Student: The target is an NAD(P)-dependent oxidoreductase from Enterobacteriaceae, possibly just one domain: LRDRKVGILGLGRIGKAIARRLDAFGVAVVYHGRSEQKDVAYRYYPTLVGMAQDVNVLLIVAPGGEATNKIVNAEVLAALGPDG

The starting nanobody, numbered sequentially like the target: QVQLVESGGGPVEAGGSLRLSCAASGRNLRNYVFAWFRQAPGKEREFLSVLVWILDIPSIADSVKGRFTMSRDPAKITVYLQMNGLKPEDTAVYYCAAQPMILKGKSSPLSNLWDWGQGTQVTVSS

Predicted structure:
């Protein structure tokens, strides 16, 4: 896991808690959300597809439901990995 | 999907301790994130702690830091919430939850919802 780059969709309380542990373990952490948070050190991606292209692990911690299901779609999964 | 079964709740006096257990079953559990939440009557569900299974180092919410800890037993595929210095305001239903990480090159369900246990009641008397 140490040589992984993890993209987090939703950098709220849960996302930040996970990011802190990944960061402390030496894992590269990036995120996507509705807007950039200027007070965190993690790289912001303005699109989910753009983030998925650059990471090898995707963690979805945004609120569930129809809106989240539409955001995480076949295009996002294809961008995440050619082997996917 | 993962199946989660909580146990260990019950009545406890203020200042006391409880250890909650969450036994997990399912496929590829090494790829899961586990979390504890609680919900008091009339309040929204509150995040308490999260553990990325493979890292085995939890993160604890500031509201309970120093009193609550989270851990796992890989042999039993179980996560724990150790609660010390309990107060009446800790009275709530406590939930275990789990969610998979999506890995490059692996098939994963498109579901991004937490799987939840049934909850276990903790009641702290003064």
């Amino acid at each position: 896991l140490r040589d992984r780059k993890v993209g987090i969709l939703g950098l709220g309380r849960i996302g930040k808690a996970i990011a802190r542990r990944l960061d402390a373990f030496g894992v590269a952490v990036v995120y996507h959300g509705r807007s950039e948070q200027k007070d965190v050190a993690y790289r912001y991606y303005p699109t989910l597809v753009g983030m998925a292209q650059d990471v090898n692990v995707l963690l979805i911690v945004a609120p569930g439901g129809e809106a989240t299901n539409k955001i995480v779609n076949a295009e996002v999964l294809a961008a995440l990995g050619p082997d996917g | 999907q993962v199946q989660l079964v909580e146990s260990g709740g019950g009545p406890v006096e203020a200042g006391g301790s409880l250890r909650l257990s969450c036994a997990a079953s399912g496929r590829n559990l090494r790829n899961y994130v586990f979390a504890w939440f609680r919900q008091a009557p009339g309040k929204e569900r509150e995040f308490l702690s999260v553990l990325v299974w493979i890292l085995d180092i939890p993160s604890i919410a500031d509201s309970v830091k120093g009193r609550f800890t989270m851990s796992r037993d890989p042999a039993k595929i179980t996560v724990y919430l150790q609660m010390n210095g309990l107060k009446p305001e800790d009275t709530a239903v406590y939930y275990c939850a789990a969610q998979p990480m999506i890995l490059k090159g692996k098939s994963s369900p498109l579901s991004n919802l937490w799987d939840w246990g049934q909850g276990t009641q903790v009641t702290v008397s003064s």

Tutor: Every structure and binding outcome here is computed, not measured.

Student: Is the variant with P58A, K104R, P109V and L113K predicted to bind worse than the start?

Tutor: Yes, far worse. Binder Lys104, in CDR3, originally pairs backbones with target Asn56, while Pro58 and Leu113 graze the target and Pro109 makes no lasting contact. The variant cannot be placed reliably, and no single mutation can be blamed.

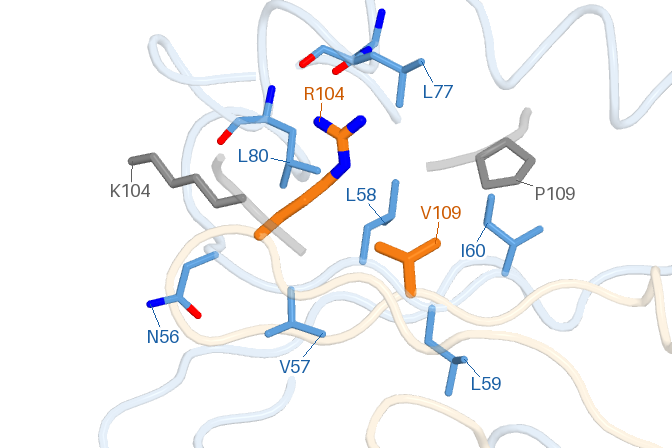
K104R and P109V overlaid on the starting pose near target Asn56, Leu77 and Leu80, with old side chains gray, new ones orange and target residues blue. Only one of the repeated predictions is pictured each time, with dashes for its possible hydrogen bonds; a bond that most other predictions lack is treated as absent in the text.

Student: Would Q99M with W114F tighten or loosen the modelled grip?

Tutor: Loosen it greatly, leaving no dependable pose. In CDR3, Gln99 hydrogen-bonds to target Ile60's backbone and Trp114 rests against target Ile14. Methionine's side chain cannot donate that bond and phenylalanine is smaller, so either could matter.

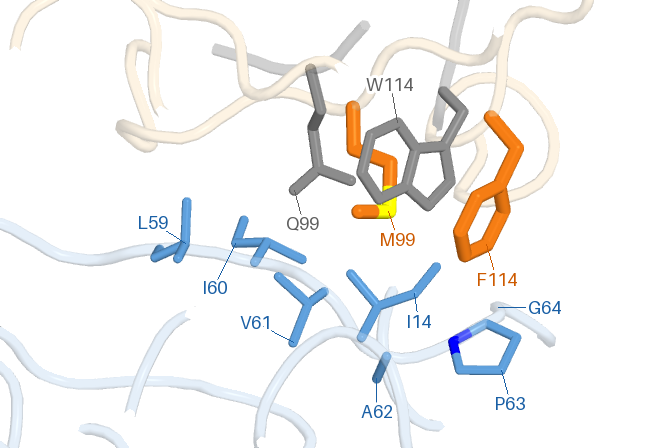
Q99M and W114F near target Ile14 and Ile60.

Student: Is N112H predicted to be better, worse or the same?

Tutor: Better, so it becomes the working design. Neither side chain at this CDR3 position touches the target consistently, so contacts don't explain the gain.

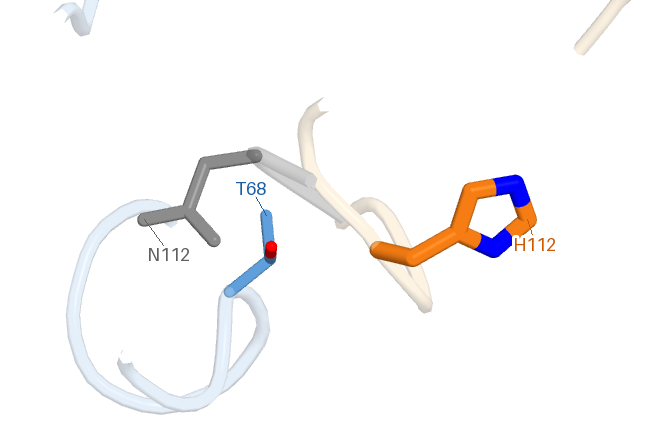
N112H near target Thr68, with the designs superimposed.

Student: How is the combination of L55I, G105M, P109F and S111P expected to fare?

Tutor: Much worse, with no trustworthy pose. In the working design, CDR2's Leu55 nestles against target Leu1, Arg21, Leu22 and Phe25; Gly105 pairs backbones with target Gly81; and Pro109 touches target Leu77. Any of these could be disturbed, and a proline at 111 may constrain the loop.

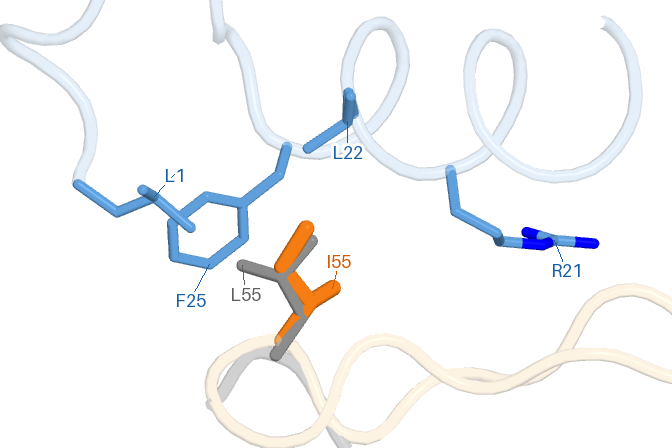
L55I overlaid on the earlier pose near target Leu1, Arg21, Leu22 and Phe25.

Student: Is I102V with K104R bad news for predicted binding?

Tutor: Yes, binding suffers. Arg104 adds hydrogen bonds to the target backbone at Ala52, Gln53, Val55 and Leu80. Val102 keeps its backbone pairing with target Leu58 but trades contact with Val72 for Ile60 and Leu80. The shorter side chain may fill this greasy patch less well, though this step cannot separate the mutations.

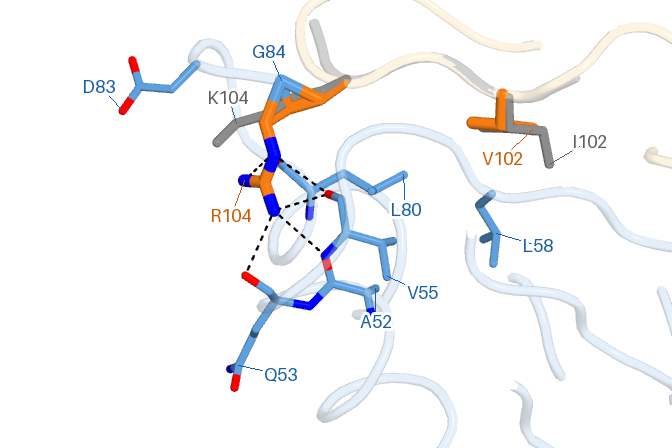
I102V and K104R near target Ala52, Gln53, Val55, Leu58 and Leu80.

Student: Are L55F, K104R, H112Y and L113G together predicted to bind worse than the working design?

Tutor: No, better, and all are kept. Phe55 leaves target Arg21 and Phe25 for Arg4 and Val6. Tyr112 settles against target Ile60, Thr68, Asn69 and Val72, while Gly113 gives up leucine's contact with Ile60. Arg104 bonds to the target backbone at Ala52, Gln53, Val55 and Ala79, which suits a side chain rich in hydrogen-bond donors. Still, it also appears in losing variants, and the credit belongs to the group.

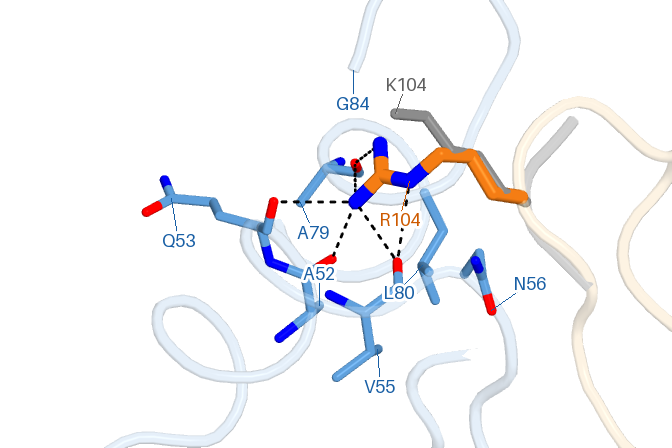
K104R near target Ala52, Gln53, Val55, Asn56 and Ala79.

Student: Would G105A tighten or loosen the computed grip?

Tutor: Loosen it. Gly105 pairs backbones with target Leu80, whereas alanine merely brushes Pro82, and Arg104 loses its bond to target Ala79. This part of CDR3 probably needs glycine's flexibility or small size.

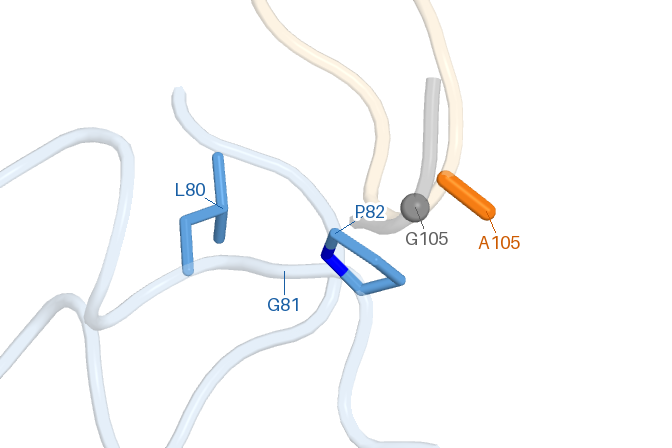
G105A near target Leu80, Gly81 and Pro82.

Student: Does I102L come out better, worse or the same in the predictions?

Tutor: About the same, so Ile102 stays. Leucine keeps the backbone bond to target Leu58 and the contacts with Leu58, Ile60 and Leu80, adding Leu77. The patch apparently accepts either shape at this size.

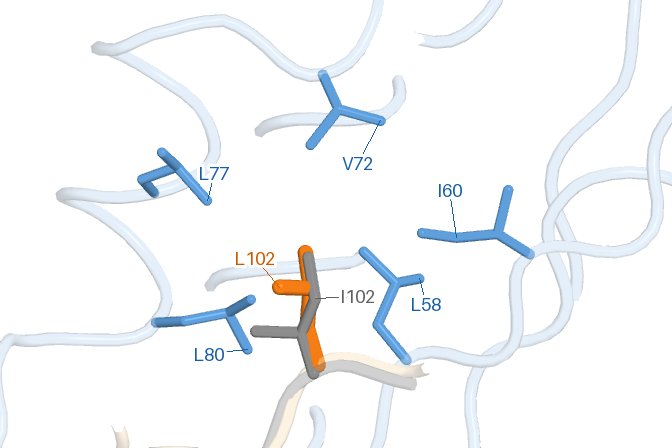
I102L among target Leu58, Ile60, Leu77 and Leu80.

Student: How should L29V with M101I fare, by the predictions?

Tutor: Better, and both are carried forward. CDR1 position 29 has no lasting target contact either way, and Ile101 lies against target Leu59 as methionine did. Binder Phe55 gains target Val57, and Trp114 gains Val61. Branched isoleucine might steady CDR3 along the target strand, but its effect isn't isolated.

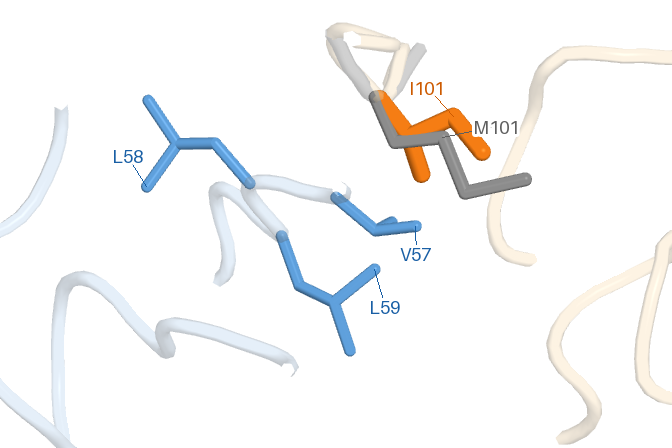
M101I beside target Val57, Leu58 and Leu59.

Student: Is S111T bad news for modelled binding?

Tutor: No, it's neutral, and Ser111 stays. Both side chains only skim target Asn69, so the extra methyl seems to have little to do.

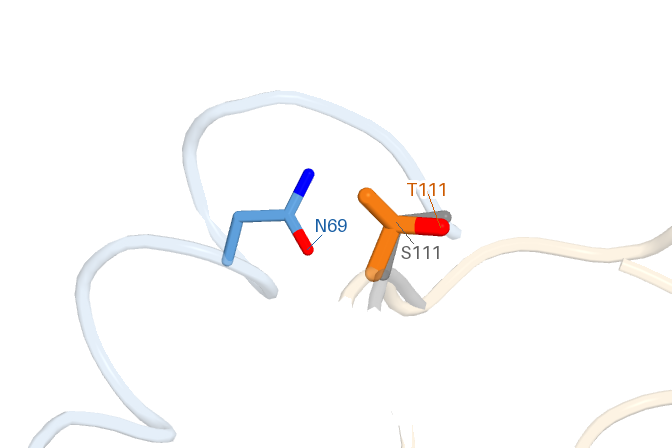
S111T near target Asn69.

Student: Is R104F predicted to bind worse than the working design?

Tutor: Yes, far worse, and no reliable pose emerges. Phenylalanine cannot reproduce arginine's side-chain hydrogen bonds to the target backbone. Since lysine also supports a pose, the site likely prefers a long, positively charged side chain.

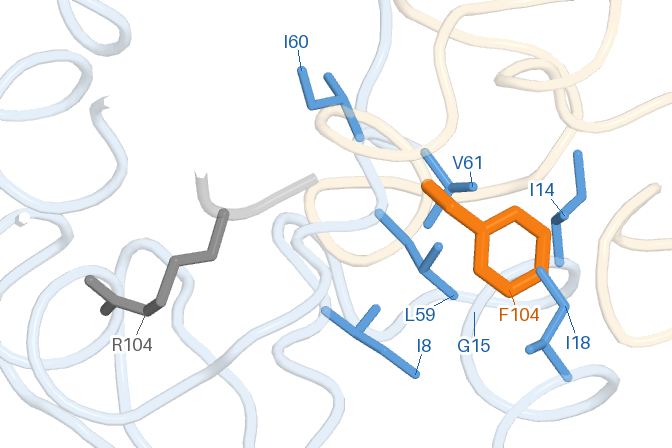
R104F overlaid on the earlier pose, with target Ile14, Ile18, Leu59 and Ile60 drawn.

Student: Would V33A, P100Q, S108L and Y112I tighten or loosen the predicted grip?

Tutor: Loosen it sharply. Binder positions 33 and 100 lose their light contacts, while Leu108 touches target Leu77 as serine did. Ile112 keeps target Ile60 and Val72 but loses Asn69, including the hydrogen bond, and Gly105's bond to target Leu80 disappears. The damage may be cumulative.

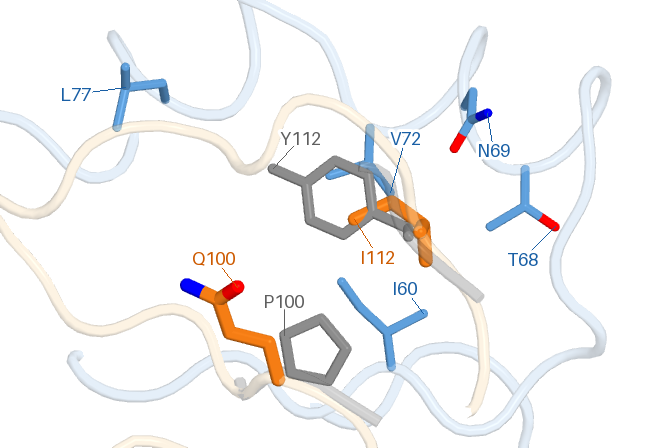
Y112I and P100Q near target Ile60, Thr68, Asn69 and Val72.

Student: Is V50I with L103F expected to be better, worse or the same?

Tutor: Much worse. CDR2's Val50 touches target Ile14 and Ile18, but isoleucine keeps only Ile18. Phe103 meets target Val57 as leucine did, while binder Phe55, Tyr112 and Trp114 lose contacts. Extra bulk at either site may push the surfaces out of fit.

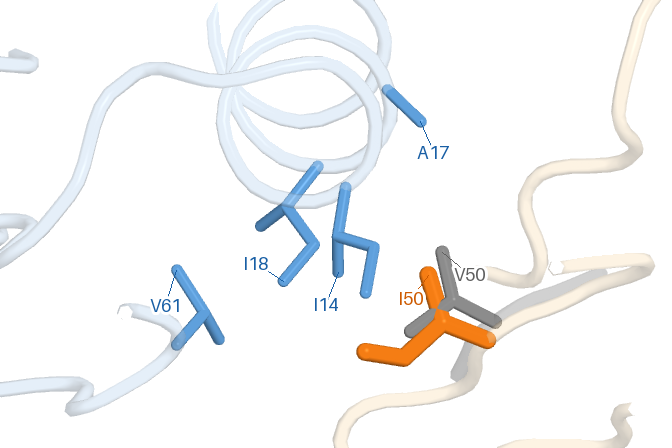
V50I near target Ile14, Ala17 and Ile18.

Student: How does V52F fare in the predictions?

Tutor: Far worse. The ring meets target Ile18 and Leu59, just as this CDR2 valine does, but its neighbors shift: Val50 loses target Ile14, Phe55 loses Val57, and Ile101 swaps Leu59 for Val57. The spot is probably too tight for phenylalanine.

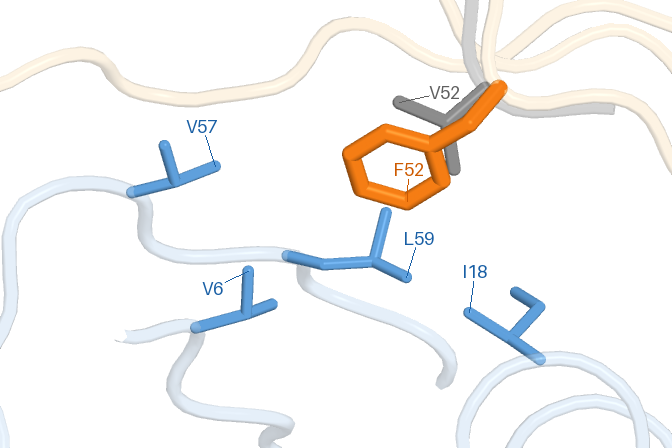
V52F near target Ile18, Val57 and Leu59.

Student: Is S111Y bad news for computed binding?

Tutor: No, neutral, so serine remains. Tyrosine leans more fully on target Asn69 without evident benefit. With threonine also tolerated, this looks like a permissive edge position.

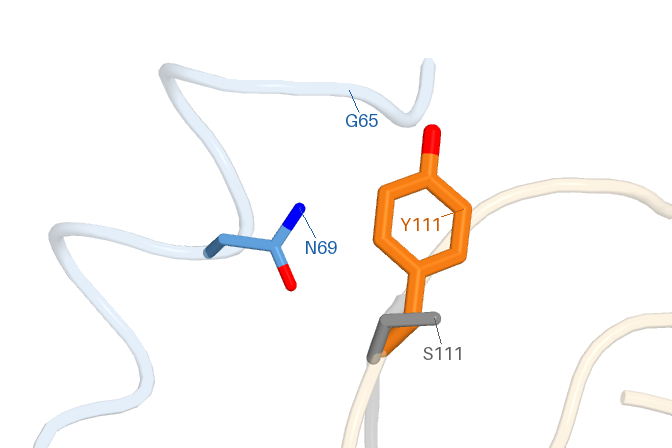
S111Y near target Gly65 and Asn69.

Student: Is Q99S predicted to bind worse than the working design?

Tutor: No, better, and it is kept. Serine preserves the hydrogen bond to target Ile60's backbone, and binder Pro100 gains a backbone bond with that residue. A shorter donor plausibly lets the chains draw closer.

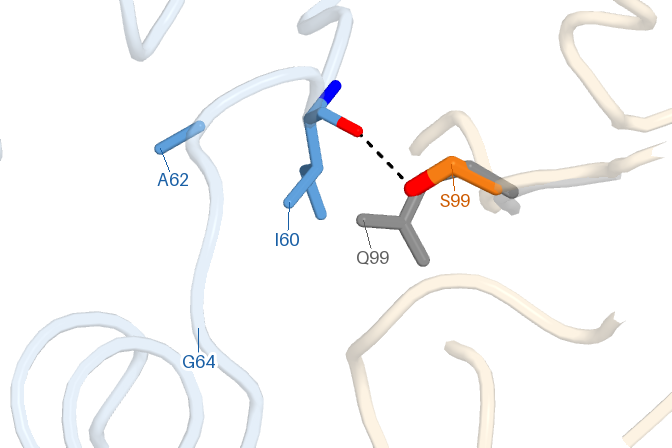
Q99S near target Ile60, Ala62 and Gly64.

Student: Which design is best overall?

Tutor: This last one, carrying L29V, L55F, Q99S, M101I, K104R, N112Y and L113G, is predicted to bind far better than the start: QVQLVESGGGPVEAGGSLRLSCAASGRNVRNYVFAWFRQAPGKEREFLSVLVWIFDIPSIADSVKGRFTMSRDPAKITVYLQMNGLKPEDTAVYYCAASPIILRGKSSPLSYGWDWGQGTQVTVSS

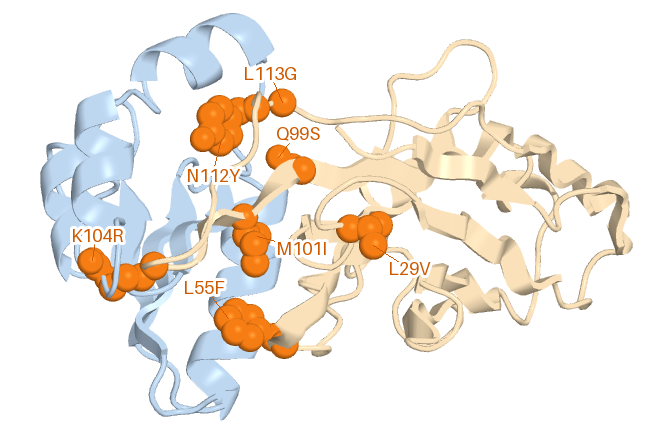
The final complex, target pale blue and binder pale orange, with side chains that differ from the start as orange spheres.

Student: What does this target want from a binder?

Tutor: The predictions favor a CDR3 that pairs backbones with the target's Asn56 to Ile60 stretch. That means a small hydrogen-bond donor at binder position 99, aliphatic side chains at 101 to 103, with isoleucine or leucine at 102, then arginine at 104 and glycine at 105.

They also favor hydrophobic cover for target Ile14 and Ile18, from framework Phe37 and Phe47, compact Val50 and Val52, and Trp114. Aromatics at 55 and 112 suit the flanks, though they arrive together with other mutations.

Avoid phenylalanine at 52 or 104 and alanine at 105, and be wary of enlarging 50 and 103 together. Position 111 offers little predicted gain.